# Editing a nanobody against nitrogen regulatory protein P-II

The target was nitrogen regulatory protein P-II from Nitrosomonas sp., and the binder was a 122-residue nanobody. All structures and changes in binding described here were predicted by computation, and none was measured.

Target sequence: MLSEPESLVSLKRIEIVIHEEWLDDLLNLFREADVQGYTVIKKVGGFGSTGERDQDDFIMEQYNDVILLVCEKDQAEKLVAMLHPKLKVFGGVCLVSDCQRVY

Starting nanobody: QVQLQESGGGLVQAGGSLRLSCAVSGSISSNSPLDWYRQAPGKQRELVASLFGRRIPIYADSVKGRFTITRDNAKNTVYLQMNSLKPEDTAVYYCHAFDFLAPASSSDYQYWGQGTQVTVSS

A model of the two together, with the target as the first chain:
Amino acid sequence: MLSEPESLVSLKRIEIVIHEEWLDDLLNLFREADVQGYTVIKKVGGFGSTGERDQDDFIMEQYNDVILLVCEKDQAEKLVAMLHPKLKVFGGVCLVSDCQRVY
Amino acid sequence: QVQLQESGGGLVQAGGSLRLSCAVSGSISSNSPLDWYRQAPGKQRELVASLFGRRIPIYADSVKGRFTITRDNAKNTVYLQMNSLKPEDTAVYYCHAFDFLAPASSSDYQYWGQGTQVTVSS
């Protein structure tokens, strides 16, 4: 583990997996709210990534996208509060973990 | 400060229709998520419909095809048109606004109305 950075704050890593049709709407909210430093991985495949896992054993044509970002605890809580009620519809997952940023 | 006031609730026969209105007072971005929730007695509050972004509204599976959420930005009002109502739609309906522009360090990024009762009789 690195020594504590001089500007270290309590940070959260957020991974959002969503159906690709919702990506633009979510990113527009991020831009409006000045959420910065996110990375988008387009066209991610996977087993069970559609949110309707019961009907498709081979979900190769329904693509998800992944958004990765790091933010402070308060921002992470706000994002989760906004996303949580909508995750079923997004077909997605929102994972939150602790992290350190190397400055 | 944002305030939300619901109206349009009432008693209606199964198969009937109601239109709920939510007047938004105060300053909130036209792109801020505006949602309808409902809470039946003894149950947790659940999302019914959401205007998220500028695209297709989000609906709970139980109301898809029957309910329509719309927003009139000129009147600063969001509507929930409820058709083909069923007894299980009986609940208090709440308007909710998520001010995504509000600072994350503040607890003032969510606003709830007081609710309007919808009762669907068989």
């Amino acid at each position: 583990m690195l020594s504590e950075p001089e500007s270290l704050v309590s940070l959260k890593r957020i991974e959002i997996v969503i159906h690709e049709e919702w990506l633009d709407d979510l990113l527009n909210l991020f831009r409006e709210a000045d959420v910065q430093g996110y990375t988008v991985i387009k066209k991610v495949g996977g087993f069970g990534s559609t949110g309707e896992r019961d009907q498709d054993d081979f979900i190769m044509e329904q693509y998800n996208d992944v958004i990765l970002l790091v933010c402070e605890k308060d921002q992470a809580e706000k994002l989760v509060a906004m996303l949580h009620p909508k995750l079923k519809v997004f077909g997605g997952v929102c994972l939150v973990s602790d992290c350190q940023r190397v400055y | 400060q944002v305030q939300l006031q619901e109206s349009g609730g009432g008693l209606v026969q199964a198969g009937g229709s109601l239109r709920l209105s939510c007047a938004v007072s105060g300053s909130i971005s036209s792109n801020s998520p505006l949602d309808w929730y409902r809470q039946a007695p003894g149950k947790q509050r659940e999302l019914v419909a959401s205007l998220f972004g500028r695209r297709i509204p989000i609906y709970a599976d139980s109301v898809k095809g029957r309910f329509t959420i719309t927003r009139d930005n000129a009147k600063n009002t969001v509507y929930l048109q409820m058709n083909s109502l069923k007894p299980e739609d009986t609940a208090v309906y709440y308007c909710h606004a998520f001010d995504f522009l509000a600072p994350a360090s503040s607890s003032d990024y969510q606003y709830w109305g007081q609710g309007t009762q919808v009762t669907v009789s068989s």

Residues are numbered sequentially along each chain, not by an antibody scheme.

The starting design lay across a largely helical surface of the target. In CDR1, D35 formed a salt bridge with target K86, and S29 hydrogen-bonded to target E32. In CDR2, F52 sat among target D25, L26, L29, M82, K86 and F90, while R55 paired with target D24. From CDR3, F100 reached target L29, F30, A33, V35, L79 and M82, and several residues gathered around target K78.

Each design was made from, and compared with, the best one so far, called the reference. Edited positions are always the nanobody's.

## 1. Y59I, L101N, Y109E

Y59 in CDR2 grazed target V89. In CDR3, L101 rested on target E32 and A33, and Y109 on target K78. The variant was predicted to bind less tightly than the reference.

I59 stayed peripheral and E109 still met target K78, but N101 left the leucine's patch. A104 also lost its contacts with target Q75 and K78. Poorer nonpolar packing along CDR3 may explain the loss, though no edit was isolated.

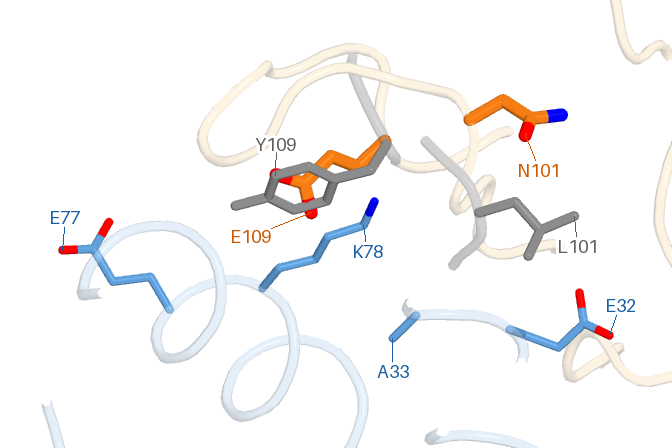
Y109E and L101N near target E32, A33, E77 and K78, with old side chains gray, new ones orange and target residues blue. Each close-up shows one of several predicted models, with close polar atoms joined by dashes; only those that persist from model to model count as bonds in the text.

## 2. G53L, A104R

G53 in CDR2 only brushed target D25, while A104 in CDR3 nestled against target D74, Q75 and K78. After these edits, the nanobody showed a predicted loss in affinity.

L53 gained packing with target D25 and L29. R104 made a backbone hydrogen bond to target K78 but gave up the alanine's snug fit, and F100 lost its own bond to that lysine. The long arginine may have unsettled CDR3, but the two effects could not be separated.

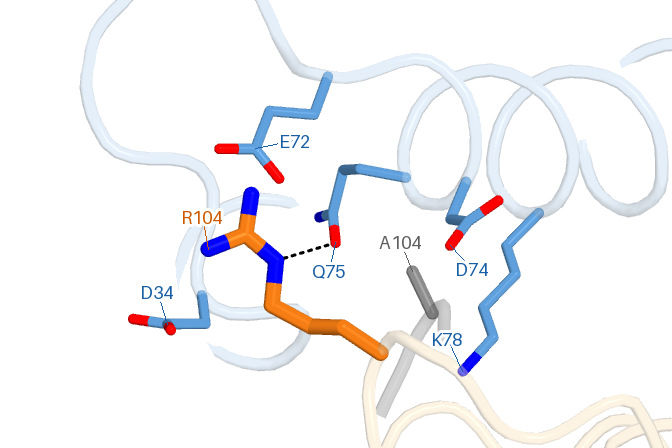
A104R beside target D34, E72, D74, Q75 and K78.

## 3. D35N, F98L

D35 in CDR1 held the salt bridge to target K86, and F98 in CDR3 covered target K78, A81 and M82. The computed result was a large regression from the reference.

The nanobody could no longer be placed reliably on the target. Asparagine lacks the aspartate's charge and leucine offers less surface than phenylalanine, so either edit could have contributed.

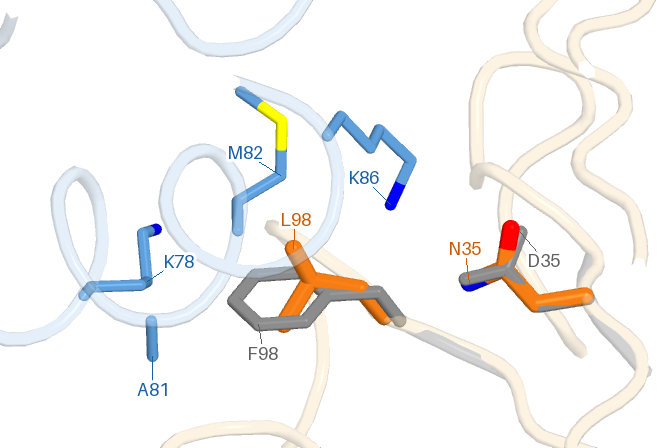
F98L and D35N laid onto the reference pose, with target K78, A81, M82 and K86.

## 4. S50Q

S50 in CDR2 lay just within reach of target K86. Modelled against the target, the variant suffered a large loss in affinity.

No dependable binding arrangement emerged. Glutamine is much longer than serine and probably crowded the space where target K86 met nanobody D35.

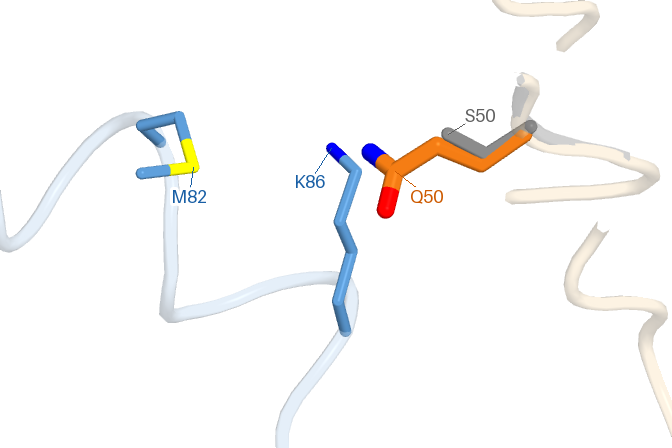
S50Q laid onto the reference pose, near target M82 and K86.

## 5. S50V

The same serine, at the fringe of target K86, became valine. This edit was expected to make binding tighter, and the design became the reference.

V50 pressed against target K86, whose long hydrocarbon stem can suit a nonpolar neighbor. Nanobody F52 lost contact with that lysine, and N31 replaced P33 against target L29. Set beside the glutamine result, this suggested room for a compact side chain but not a long one.

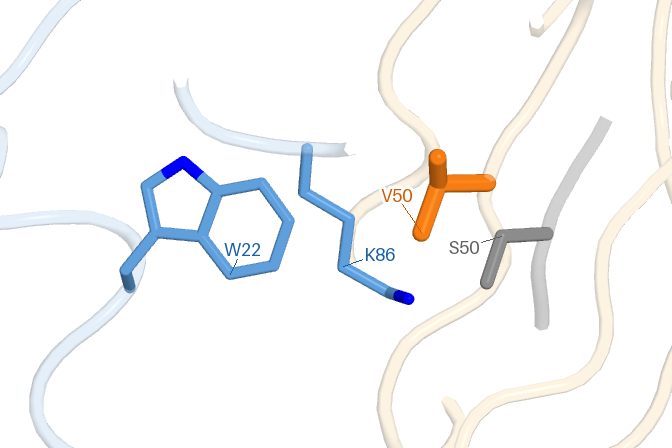
S50V with target W22 and K86.

## 6. P33S, V50S, G53L

P33 in CDR1 contacted target M82 and K86. In CDR2, V50 leaned on target K86 and G53 skimmed target D25. Predicted affinity rose, and this design became the reference, with serine back at position 50.

L53 spread across target D25, L26 and L29, while S33 had no lasting partner and S50 only a glancing one. Nanobody R54 gained a salt bridge to target E32, which lost its hydrogen bonds with S29 and N31. I56 met target D25, and F52 regained target K86.

Leucine plausibly filled a greasy patch that glycine left open. However, G53L had also been part of the predicted loss in design 2, so the credit belonged to the combination.

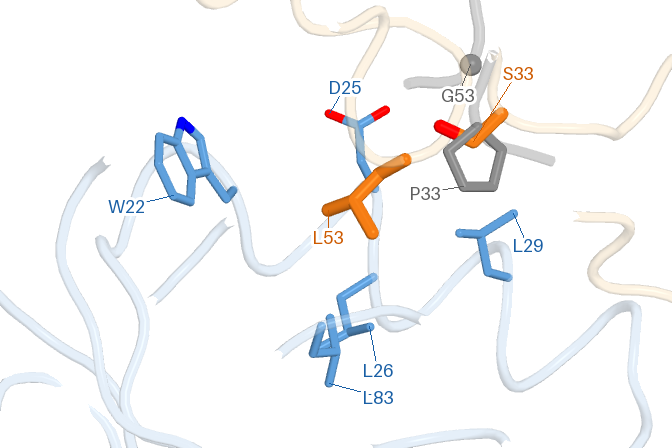
G53L and P33S, with the old binder laid onto the new pose, near target W22, D25, L26, L29 and L83.

## 7. F98Y, F100I

In CDR3, F98 lay over target K78, A81 and M82. F100 touched target L29 and M82 and made a backbone hydrogen bond to target K78. The variant was predicted to bind far less tightly than the reference.

Y98 kept its neighbors and added a hydrogen bond to the backbone of target K78. I100 kept its backbone bond and traded target L29 for A33. These modest shifts did not explain so large a drop. Burying a hydroxyl or losing a flat ring may have been costly.

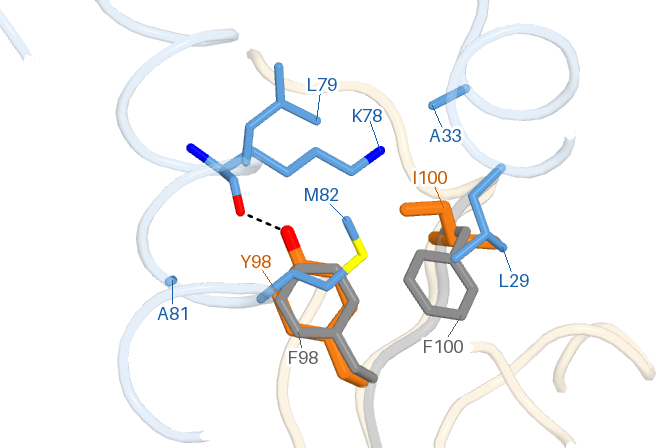
F100I and F98Y among target L29, A33, K78, L79, A81 and M82.

## 8. D35Q, F100W, L101V

D35 paired with target K86, F100 lay against target L29 and M82 with its backbone bonded to K78, and L101 covered target E32 and A33. After these edits, computed affinity fell far below that of the reference.

The model gave no trustworthy complex. Lost charge at 35, a bulkier ring at 100 and a shorter side chain at 101 were all possible causes.

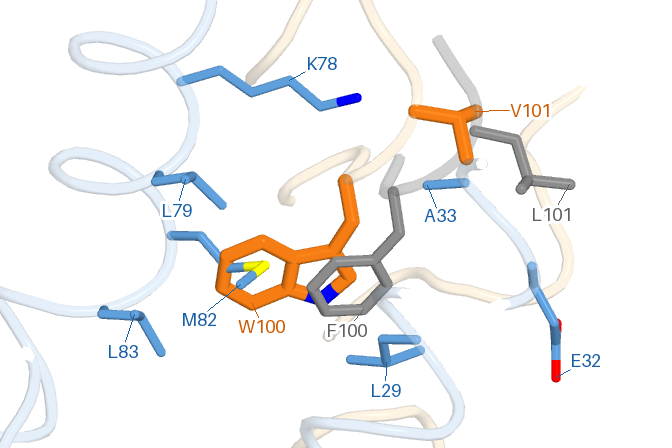
F100W and L101V laid onto the reference pose, with target L29, E32, A33, K78, L79, M82 and L83.

## 9. D35N, F52Q, S105T

D35 bridged to target K86, and F52 now sat among target W22, L83, K86 and L87. S105 in CDR3 grazed target D74. The prediction was a steep regression from the reference.

The nanobody's position became uncertain. The edits removed a charge pair and put a polar amide into mostly hydrophobic surroundings, both likelier causes than the small change at 105.

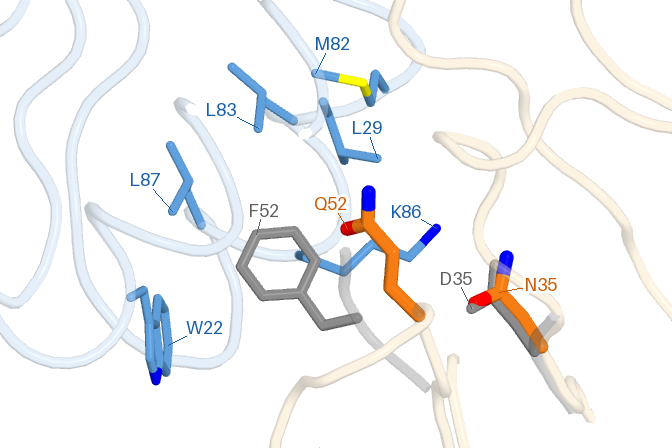
F52Q and D35N laid onto the reference pose, with target W22, L29, M82, L83, K86 and L87.

## 10. Y109K

The CDR3 tyrosine Y109 rested against target K78. Modelled against the target, this variant showed a large loss in affinity.

No convincing complex was found. An aromatic ring can lie favorably along a lysine, and this edit probably both removed that packing and brought positive charges together. The oppositely charged glutamate had also appeared in a predicted loss, in design 1, which would fit a role for the ring itself.

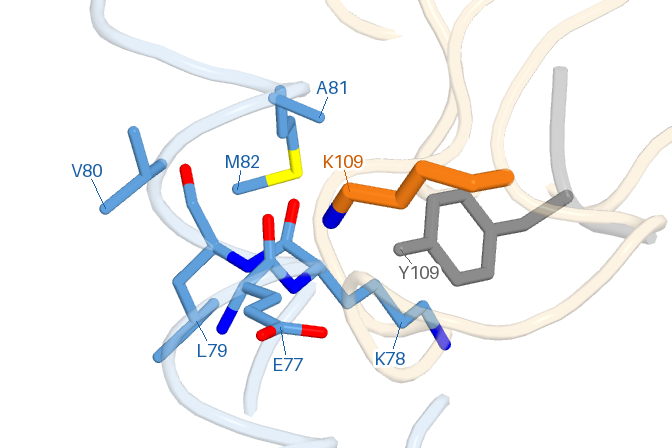
Y109K laid onto the reference pose, beside target E77, K78, L79, V80, A81 and M82.

## 11. D35N

D35, the salt-bridge partner of target K86, was now edited alone. Asparagine here was expected to make binding much weaker.

The binding mode could not be resolved. Because asparagine is nearly the same size as aspartate, the result pointed to the negative charge as the feature that mattered. This edit might have been enough to account for designs 3 and 9, so those said little about their other edits.

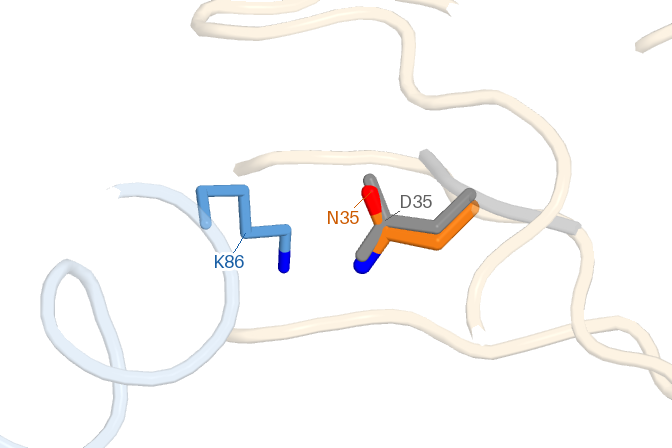
D35N laid onto the reference pose, next to target K86.

## 12. F52I

F52 in CDR2 occupied the site formed by target W22, L83, K86 and L87. With isoleucine, predicted affinity fell sharply.

The nanobody had no well-defined placement. Isoleucine is still hydrophobic, so the site apparently called for the reach and flat shape of the ring, which the earlier glutamine also lacked.

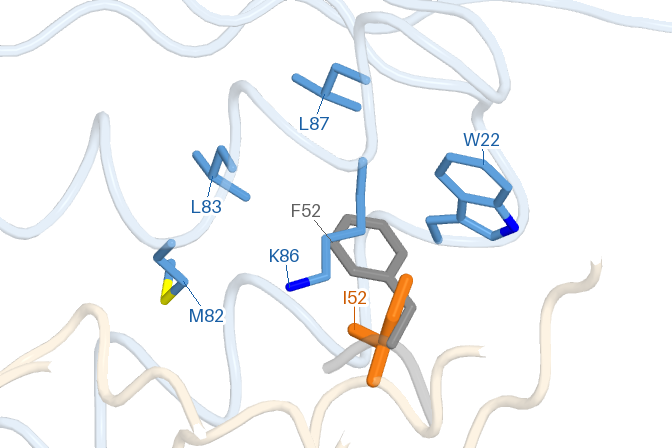
F52I laid onto the reference pose, among target W22, M82, L83, K86 and L87.

## 13. N31I, P57L

N31 in CDR1 made only fleeting contact with target E32, and P57 in CDR2 had no regular partner on the target. The variant was predicted to bind more tightly and became the reference.

Neither new side chain touched the target consistently. Instead, nanobody F52 gained target M82, and I58 gained target W22 and V89. The benefit seemed indirect, perhaps a change in loop shape that seated CDR2 better, and could not be assigned to either edit.

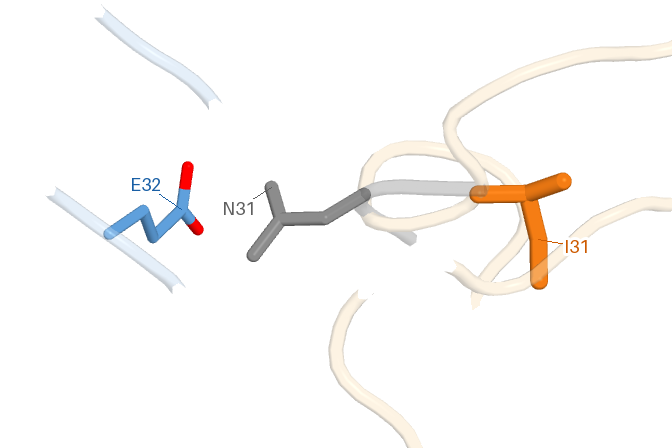
N31I near target E32.

## 14. L53E, R55H

In CDR2, L53 lay against target D25 and L26, and R55 formed a salt bridge with target D25. After these edits, the nanobody showed a large predicted loss in affinity.

E53 touched target L29 but brought its negative charge close to target E32. H55 made a hydrogen bond to target D25 in place of the salt bridge, and nanobody R54 lost its pairing with target E32. Together, the edits probably left CDR2 poorly matched to this acidic helix.

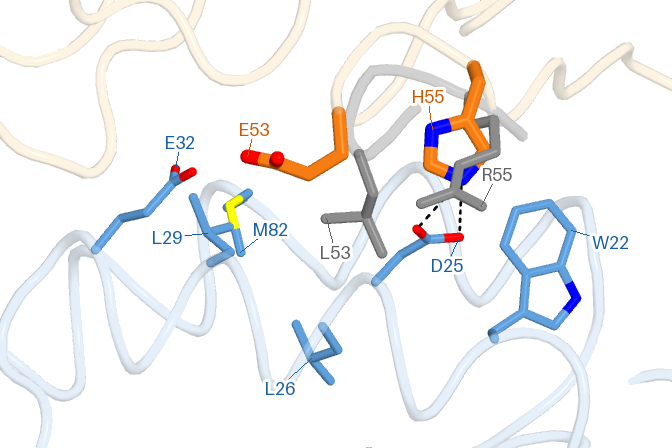
L53E and R55H with target W22, D25, L26, L29, E32 and M82.

## 15. L53F, R54A, I56G

L53 contacted target D25 and L26, R54 paired with target E32, and I56 lay against target W22 and D25. The computed outcome was a regression from the reference.

F53 extended its reach to target L29 and F90. However, A54 lost the salt bridge, G56 hardly reached target W22, and S50 no longer packed against target K86. Those losses probably outweighed any benefit from the larger ring, which was not tried alone.

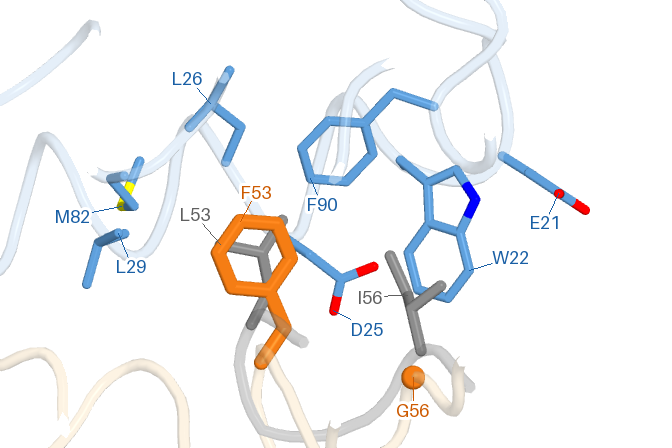
L53F and I56G with target E21, W22, D25, L26, L29, M82 and F90.

## 16. S50Q, R54L, Y109N

S50 sat against target K86, R54 bridged to target E32, and Y109 flanked target K78. Modelled against the target, the variant lost a great deal of affinity.

No credible bound arrangement was obtained. S50Q alone had caused a large predicted loss in design 4, and here a salt bridge and an aromatic contact were removed as well. Their shares could not be separated.

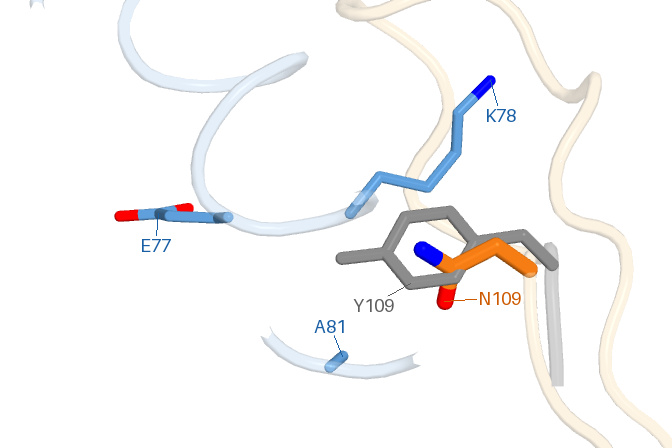
Y109N laid onto the reference pose, near target E77, K78 and A81.

## The best design

Design 13 was the best overall, carrying N31I, P33S, G53L and P57L. It was predicted to bind far better than the start, with a confidently modelled interface in which S33 also hydrogen-bonded to target K86.

Final nanobody: QVQLQESGGGLVQAGGSLRLSCAVSGSISSISSLDWYRQAPGKQRELVASLFLRRILIYADSVKGRFTITRDNAKNTVYLQMNSLKPEDTAVYYCHAFDFLAPASSSDYQYWGQGTQVTVSS

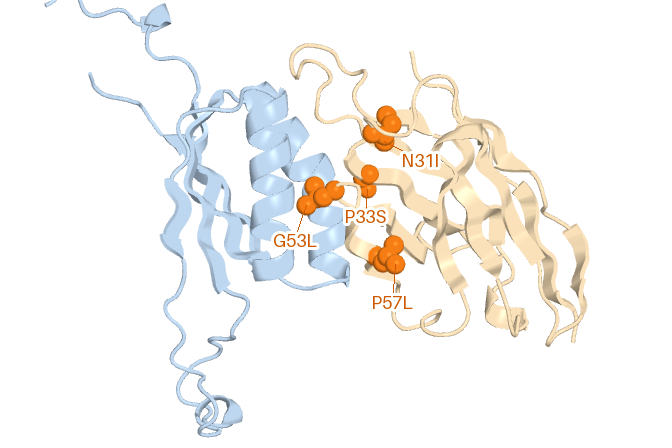
The whole final complex, with the target pale blue, the nanobody pale orange and side chains that differ from the start as orange spheres.

## What this target wants from a binder

The predictions favored a binder that engaged two target lysines and covered the hydrophobic surface beside them. Single edits gave the clearest evidence: keep the negative charge of D35 and a compact serine or valine at 50 beside target K86, the aromatic F52 among target W22, M82, L83 and K86, and the ring of Y109 against target K78.

Combined edits gave less direct support for the rest. The favored designs had leucine at 53 over target L26, nonpolar side chains at 56 and 58 near target W22, and arginines at 54 and 55 facing target E32 and D25. In CDR3 they retained F98 and F100 around target M82, L101 against target A33, and the small A104 by target K78.

The predictions argued against a neutral amide at 35, a long side chain at 50, loss of the ring at 52 and a positive charge at 109, and more tentatively against an acid at 53. Positions that make little contact, such as 31 and 57, may still be worth varying for their effect on how neighboring residues sit.